The target is a DUF488 family protein from Phormidium.

Target sequence: MSLRIQTSCYSKVPPSPRAICISRGMPRGKQYKRYWPLAPGPWFKSVDQDEYRRRYFAQLNQLDPVEVLCDLFELTGQLDPILLCYEPPGQFCHRRLFAEWINAQCPSWEIPEMK

Starting antibody Fv, numbered sequentially along each chain: VH: EVQLQESGPSLVKPSQTLSLTCSVTGDSVTRTLWSWIRKFPGNKLEYMGYIFYGDITKYHPSLKSRISITRDTSKNQYYLQLNSVTTEDTATYYCARGRLKYWGQGTSVTVSS VL: DIVLTQSPATLSVTPGDSVSLSCRASQSVPLGLHWYQQKSHESPRLLIKYMFELMSGIPSRFSGSGSGTDFTLSINSVETEDFGMYFCQQSRGGTATFGGGTKLEIK

Predicted starting complex, target first:
């Protein structure tokens, strides 16, 4: 069984067994599964993109990528997770920074944005 | 239901290799994360390491030079090998699945001449 | 390199008492602290994950609280089956680490 994880946004992916919220907030009236360690810290609205990258990677570097992957698949019941935040595709978003971080840990682990 | 059972020798001589087996039922050892933990006399717990998808392993830094965790998917088992043991390796050894939700019963190992 | 310090080392109580067990982390461990119970001759059992999420089948007299570096496991009205060792555990920075344990024993 291969590991497959994707990123997307709330406007494209409704609550489902695969869908995991990784933002600080969640769309009103919807109940997604949530994984708090990948949500950005409280600084997320008060820094520019360069500082955002530095702080978010510093946060991620405190985690074991293997343990994170294990947690995500446990949340979905071993179905391929879809990691969600608000930003539409192409916009700067921590979900894509997480994808960069995982790929740097294991080159064969790519986390594509869902088309 | 996931069940884990440790097996192996209860007595090992100093400088020998400790080899333990974890037999798993109710899940496949090819999935998720599989760990070894030990409890020393005096109730101190030590996380020894794990094996994950693609045989990716991570070990406690103090054990890194002498520990090996492997698996055999055809037997649905995974293994601990700890080389060059001393009396300080006397402990109860546990296997565990995932983020330590499911534990085996533990097996007591004494290292003594 | 994160040290978990549990206190007290031993807590002697009479069944029916309410108790709190402390775990202090040397650095912040947001959302990464868990609590285990281990009775004599048994394997550890996960009671609470992520500071406050009670595992299925664990009695509601158990609860967890805390933030940052200070965490507490509370047992409201201890029962005779609750005596044993209690460990906190965290995974920040990779390899999991455990506290030294608190022994809950009958007075």
């Amino acid at each position: 069984m291969s590991l497959r994880i994707q990123t997307s946004c709330y406007s494209k992916v409704p609550p489902s067994p695969r869908a995991i919220c990784i933002s600080r907030g969640m769309p009103r009236g919807k109940q997604y599964k949530r994984y708090w360690p990948l949500a950005p810290g409280p600084w997320f609205k008060s820094v520019d993109q360069d500082e955002y990258r530095r702080r978010y990677f510093a946060q991620l570097n405190q985690l074991d990528p293997v343990e994170v992957l294990c947690d995500l698949f446990e949340l979905t019941g071993q179905l391929d997770p879809i990691l969600l935040c608000y930003e539409p595709p192409g916009q700067f978003c921590h979900r894509r920074l997480f994808a960069e971080w995982i790929n740097a840990q294991c080159p064969s682990w790519e986390i594509p944005e869902m088309k | 239901e996931v069940q884990l059972q440790e097996s192996g020798p209860s007595l090992v001589k100093p400088s020998q290799t400790l080899s333990l087996t974890c037999s798993v039922t109710g899940d496949s050892v090819t999935r998720t994360l599989w760990s070894w933990i030990r409890k020393f006399p005096g109730n101190k717990l030590e996380y020894m390491g794990y094996i994950f998808y693609g045989d990716i392993t991570k070990y406690h830094p103090s054990l890194k030079s002498r520990i090996s965790i492997t698996r055999d998917t055809s037997k649905n088992q995974y293994y601990l090998q700890l080389n060059s043991v001393t009396t300080e390796d006397t402990a109860t050894y546990y296997c565990a699945r995932g983020r330590l939700k499911y534990w085996g019963q533990g097996t007591s190992v004494t290292v003594s001449s | 390199d994160i040290v978990l310090t549990q206190s007290p080392a031993t807590l002697s109580v009479t069944p029916g008492d309410s108790v709190s067990l402390s775990c202090r982390a040397s650095q912040s461990v947001p959302l990464g602290l868990h609590w285990y119970q281990q009775k004599s001759h048994e394997s550890p059992r996960l009671l609470i994950k992520y500071m406050f999420e009670l595992m299925s089948g664990i009695p509601s007299r158990f609860s967890g609280s805390g933030s940052g570096t200070d965490f507490t496991l509370s047992i409201n009205s201890v029962e005779t089956e609750d005596f044993g060792m209690y460990f906190c555990q965290q995974s920040r920075g990779g390899t999991a680490t455990f506290g030294g344990g608190t022994k809950l024993e009958i007075k």

All structures and binding outcomes here are computed predictions, with no measured affinities behind them.

What happens when the starting design takes VH R31->V, VH Y50->R and VL Y50->V? Predicted binding is sharply reduced, and no reliable pose emerges. VH Y50 normally hydrogen-bonds to target D64 and rests against V66, while the other two positions only graze the target. Losing that tyrosine is a plausible cause, though the swaps cannot be separated.

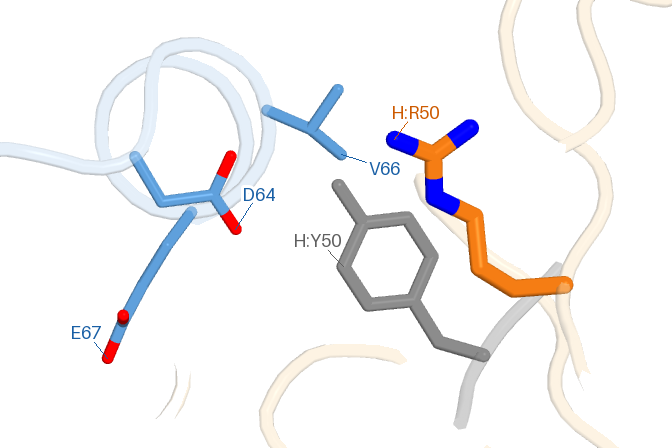
VH Y50->R is shown near target D64, V66 and E67, with the old side chain gray, the new one orange and target residues blue. Throughout, dashed lines are the polar contacts of just the one model drawn; a bond that most other predictions lack is treated as absent in the text.

How does VH Y50->H fare alongside VH Y53->S and VL R92->H? The modelled interface deteriorates badly. The original residues meet target D64 and V66, L3, and Q62, respectively. Each replacement is shorter and may fail to reach its partners, but the variant's placement is too uncertain to tell.

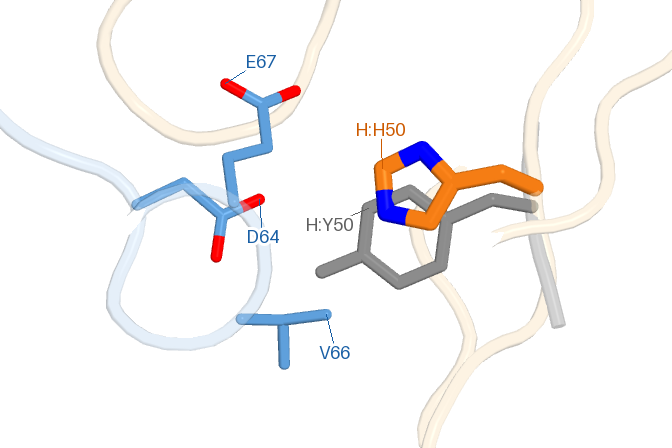
VH Y50->H is overlaid on the earlier pose beside target D64, V66 and E67.

What comes of combining VH L33->Y, VH Y50->S and VH F52->E? Predicted binding is greatly reduced, with no dependable arrangement of the complex. In the incumbent, the best design so far, VH L33 touches target C70, and VH F52 nestles among target L3, V66, L69 and W109. Burying a charged glutamate among those nonpolar groups is probably costly, and the size changes at the other positions may add to the cost.

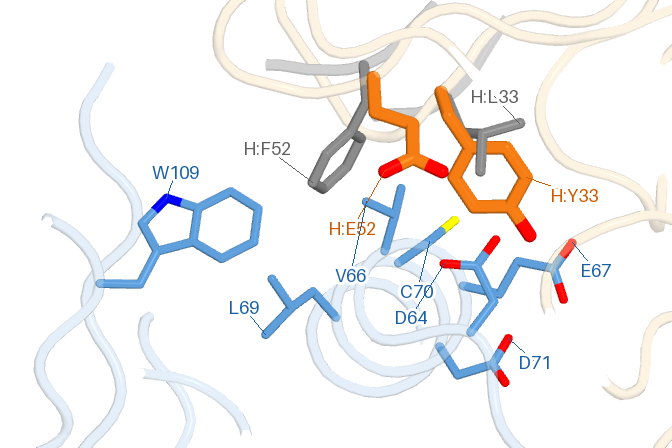
VH L33->Y and VH F52->E are overlaid on the earlier pose near target V66, L69, C70 and W109.

Where do VH F52->L, VL L31->I and VL R92->S lead? They lead to a large reduction in predicted binding and an unresolved pose. Leucine keeps VH 52 hydrophobic but lacks the broad aromatic face, isoleucine reshapes the side chain touching target P37, and serine may not reach target Q62. Any of these could matter.

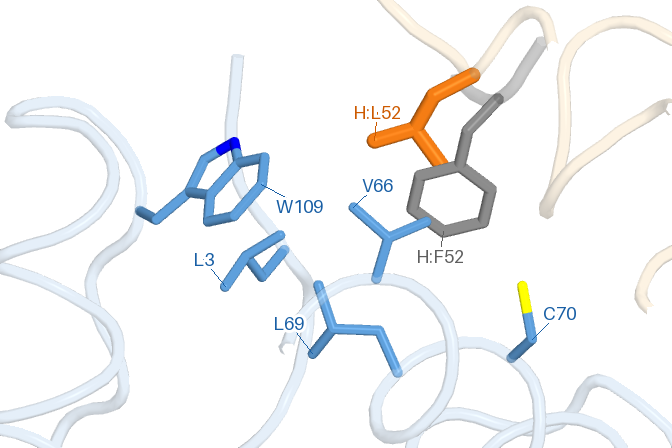
VH F52->L appears among target L3, V66, L69, C70 and W109.

How does the design respond to VH T32->S, VH R99->N and VL R92->V? Predicted binding is improved, and all three swaps enter the incumbent. VH N99 gives up arginine's salt bridges to target E67 and D71, instead hydrogen-bonding to the E67 backbone and to D71 while still touching C70. VH S32 stays marginal, and VL V92 loses the hydrogen bond to target Q62. A compact amide may fit this acidic patch better than a long cation, although no swap can be credited alone.

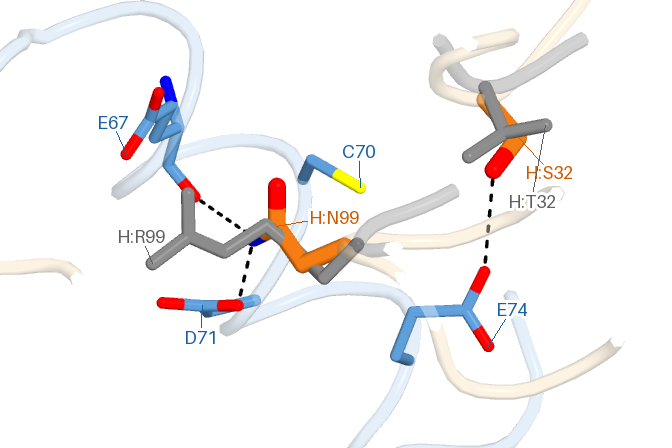
VH R99->N and VH T32->S are shown with target E67, C70, D71 and E74.

What do VH L33->P, VL Y50->K and VL S91->R do to this incumbent? Its modelled interface deteriorates severely, leaving no trustworthy pose. Lysine removes a ring that lies against target Y35, W36 and P37. Proline may distort the loop facing target C70, and arginine adds bulk near target E67.

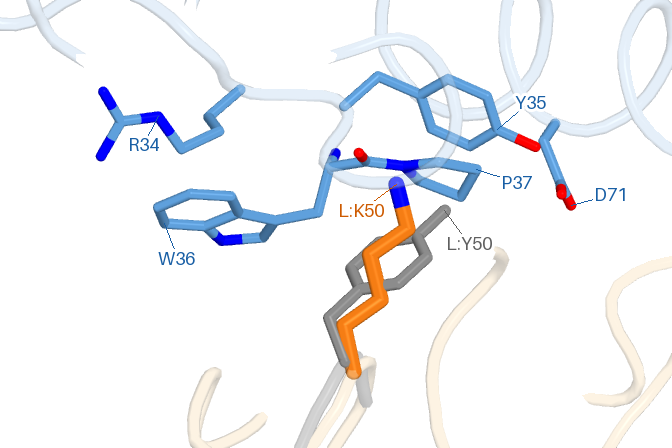
VL Y50->K is overlaid on the earlier pose beside target Y35, W36, P37 and D71.

What if the swaps are VH L33->E, VL E53->Q and VL S91->G? Predicted binding is heavily reduced, and the new contacts cannot be established. The two VL positions only skim target W36 and E67 in the incumbent. Suspicion therefore falls on VH E33, which brings a negative charge to a nonpolar contact with target C70, close to acidic residues.

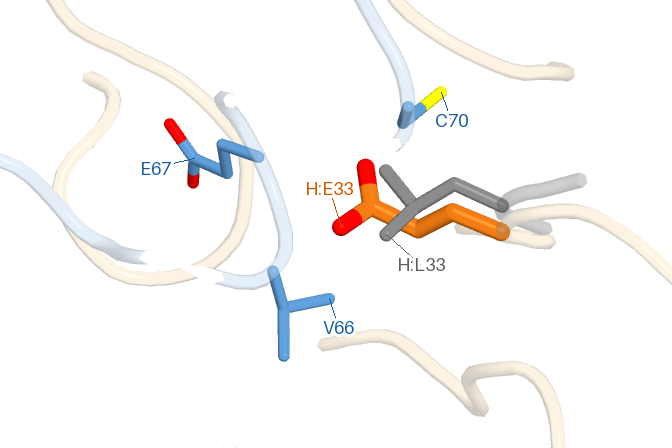
VH L33->E is overlaid on the earlier pose near target V66, E67 and C70.

What does VH S32->Y do by itself? This single swap reduces predicted binding drastically. The serine sits just at the edge of target C70 and E74. There may be no room for a large ring there, though the variant yields no credible pose in which to check.

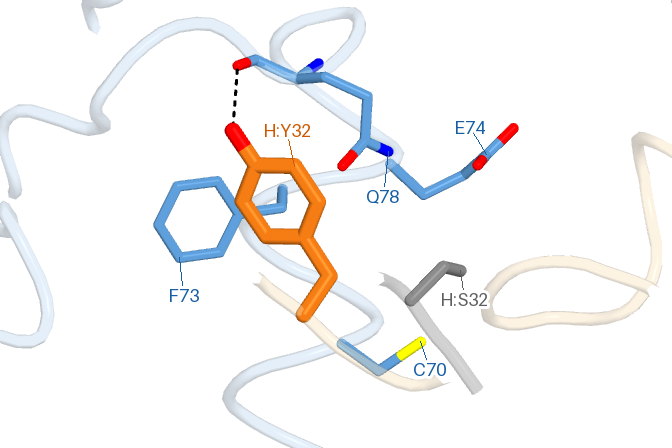
VH S32->Y is drawn with target C70, F73, E74 and Q78.

How does exchanging one isomer for another, VH L33->I, turn out? Predicted binding is again far reduced. Isoleucine still touches target C70 and even adds V66, so the contacts do not explain the loss. Branching closer to the backbone might strain the loop.

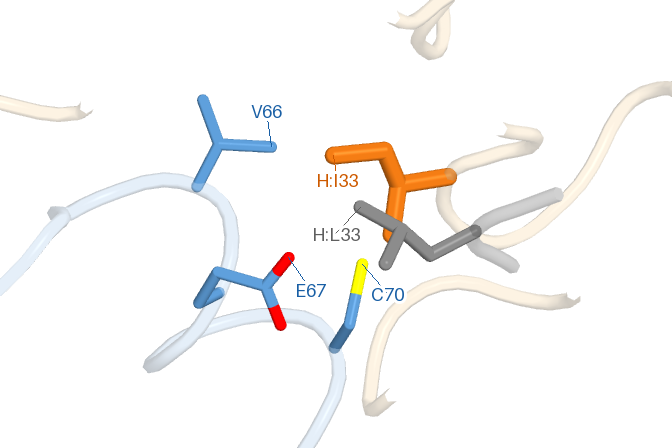
VH L33->I is shown facing target V66, E67 and C70.

What follows from VH L33->V, VL L31->W and VL S91->M? The modelled interface deteriorates greatly, and the binder finds no clear placement. VL L31 in the incumbent fits against target W36, P37, Q59 and L63, where tryptophan could be too bulky. Methionine lengthens the side chain near target E67, while valine at VH 33 shares isoleucine's early branching.

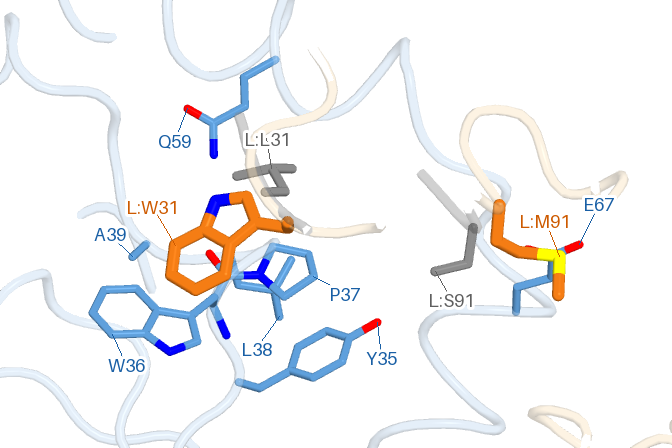
VL L31->W and VL S91->M are overlaid on the earlier pose near target W36, P37, Q59 and E67.

What is the effect of VH Y102->V, VL E53->L and VL S91->R? Predicted binding is strongly reduced. The first two swaps remove faint contacts with target E74 and W36. VL R91 leans on target E67 without forming a salt bridge, and elsewhere VH Y50 gains packing against target D64 and VL G93 a backbone hydrogen bond with target Q62. These changes offer no clear reason for so large a drop.

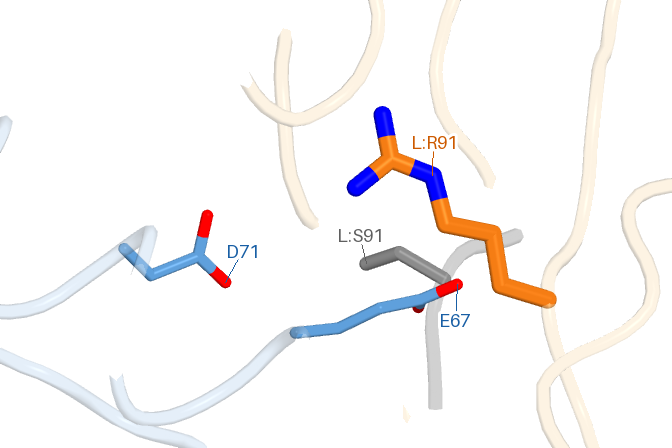
VL S91->R appears next to target E67 and D71.

How much does VL F52->V matter? Predicted binding is essentially unchanged, so the incumbent keeps its phenylalanine. The ring lies against target W36, which valine scarcely reaches. This particular contact seems to contribute little.

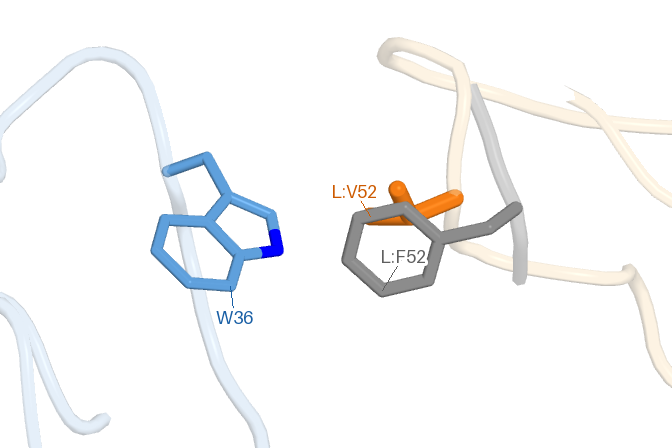
VL F52->V is shown beside target W36.

What do VH Y53->F, VH G98->I and VH Y102->I bring? They bring a steep reduction in predicted binding, with no settled pose. VH 53 loses its hydroxyl beside target M1 and L3, and VH 102 its ring near target E74. Replacing the glycine near target C70 and E74 could crowd the site or restrict the CDR-H3 backbone, but its share is unknown.

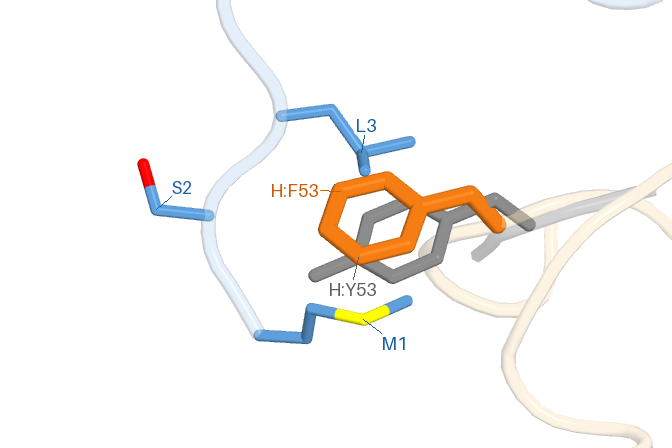
VH Y53->F is drawn with target M1, S2 and L3.

How does VH L33->W fare on its own? The modelled interface deteriorates sharply, and no convincing complex remains. Tryptophan is probably too large for leucine's place against target C70. Since isoleucine also does poorly, the position appears sensitive to shape as well as size.

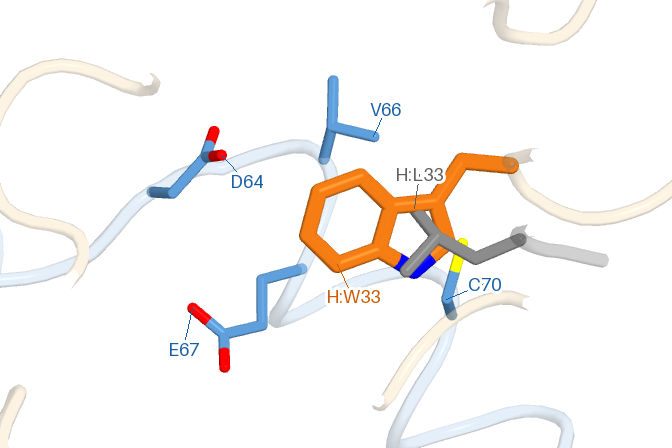
VH L33->W appears near target D64, V66, E67 and C70.

What happens with VH Y50->F, VH Y53->R and VH N99->D? Predicted binding is reduced by a wide margin, and the pose becomes uncertain. Phenylalanine lacks the hydroxyl that bonds to target D64, and arginine puts a charge beside the nonpolar target M1 and L3. Aspartate loses asparagine's hydrogen-bond donor and may repel target E67 and D71.

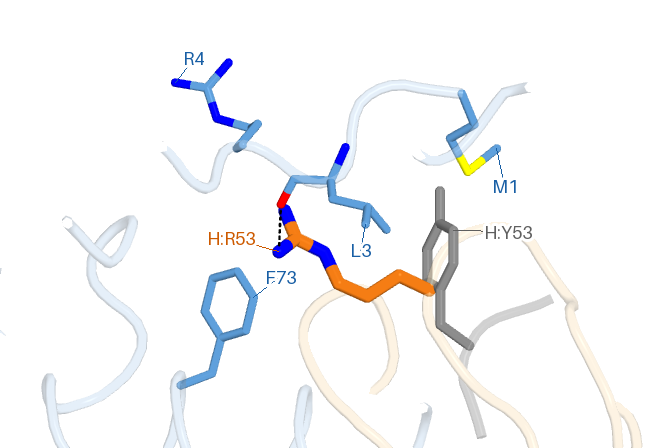
VH Y53->R is shown with target M1, L3, R4 and F73.

What does the single swap VH V29->A do? Predicted binding is greatly improved, making this the incumbent. Valine has no consistent target contact, whereas alanine touches target Q78. Nearby VH R31 now lies against target L3 and F73 and hydrogen-bonds to the Q78 backbone, while VH N99 loses its contact with target C70 and its bond to the E67 backbone. The smaller side chain seems to let CDR-H1 settle differently, bringing a neighbour into play.

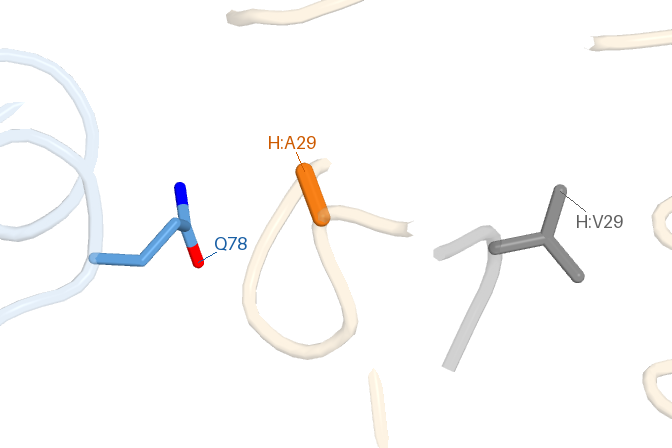
VH V29->A is shown near target Q78, with the earlier binder overlaid on the variant's pose.

Where does VL S91->N leave the design? Predicted binding is about unchanged, and the swap is not kept. Both serine and asparagine hydrogen-bond to target E67, which may explain the tie. An added contact between VL P30 and target Q62 brings no evident benefit.

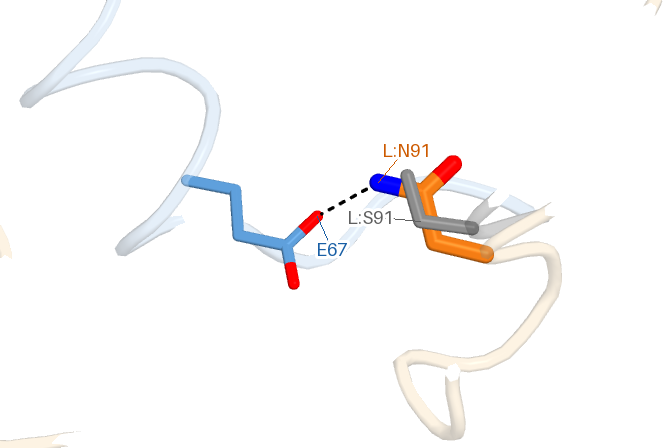
VL S91->N is drawn beside target E67.

What results from VH T30->P, VH R31->F and VL A96->S? The modelled interface improves, and all three swaps are carried forward. VH P30 meets target Q78 more fully than threonine does. VH F31 gives up the salt bridge to target D80 and the bond to the Q78 backbone, but keeps its own backbone bond to Q78 and covers target M1 and S2 as well as L3 and F73. VL S96 makes no lasting contact. Broader packing by CDR-H1 is the likely benefit, though no swap is tested alone.

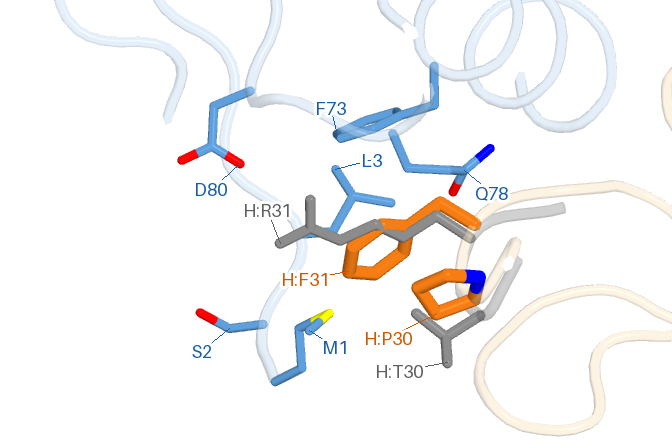
VH R31->F and VH T30->P are shown with target M1, S2, L3, F73, Q78 and D80.

This design is the best overall, with a confidently modelled interface and predicted binding far improved over the start. It carries VH V29->A, VH T30->P, VH R31->F, VH T32->S, VH R99->N, VL R92->V and VL A96->S.

Final design: VH: EVQLQESGPSLVKPSQTLSLTCSVTGDSAPFSLWSWIRKFPGNKLEYMGYIFYGDITKYHPSLKSRISITRDTSKNQYYLQLNSVTTEDTATYYCARGNLKYWGQGTSVTVSS VL: DIVLTQSPATLSVTPGDSVSLSCRASQSVPLGLHWYQQKSHESPRLLIKYMFELMSGIPSRFSGSGSGTDFTLSINSVETEDFGMYFCQQSVGGTSTFGGGTKLEIK

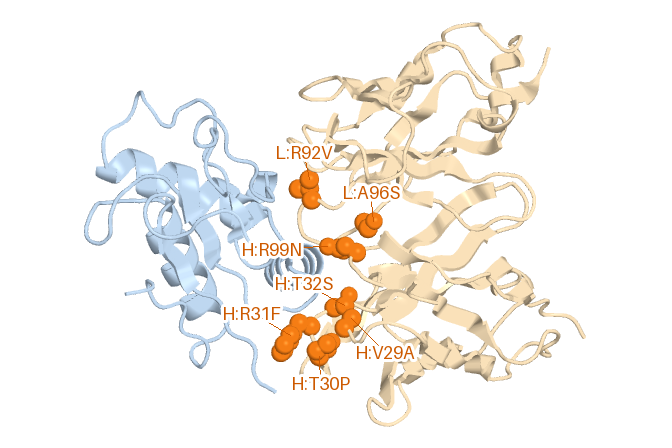
The whole final complex is shown with the target pale blue, the binder pale orange and side chains that differ from the start as orange spheres.

Against this target, the predictions favor a closely fitted hydrophobic centre. Leucine at VH 33 and phenylalanine at VH 52 together cover target L3, V66, L69 and C70. Beside them, the favored CDR-H1 has a small alanine at VH 29 and proline at VH 30 against target Q78, with an aromatic VH 31 spanning the target's N-terminus and F73. Of the retained swaps, only the alanine shows its benefit in isolation.

Around that centre, the predictions favor polar partners for the target's acids: VH Y50 and VH K58 for D64, VH S32 and VH R97 for E74, and the neutral VH N99 and VL Y50 for D71. VL Y50 also lays its ring against target W36 and P37, while VH Y53 and VL G93 bond to the target backbone at M1 and Q62, respectively. There is some latitude at VL 52, which tolerates valine, and VL 91, which tolerates asparagine.

The predictions argue most directly against reshaping VH L33 or placing a large ring at VH 32. Less directly, through combined swaps, they discourage replacing either chain's Y50 or VH F52, and adding negative charge near the target's hydrophobic patch and its acidic neighbours.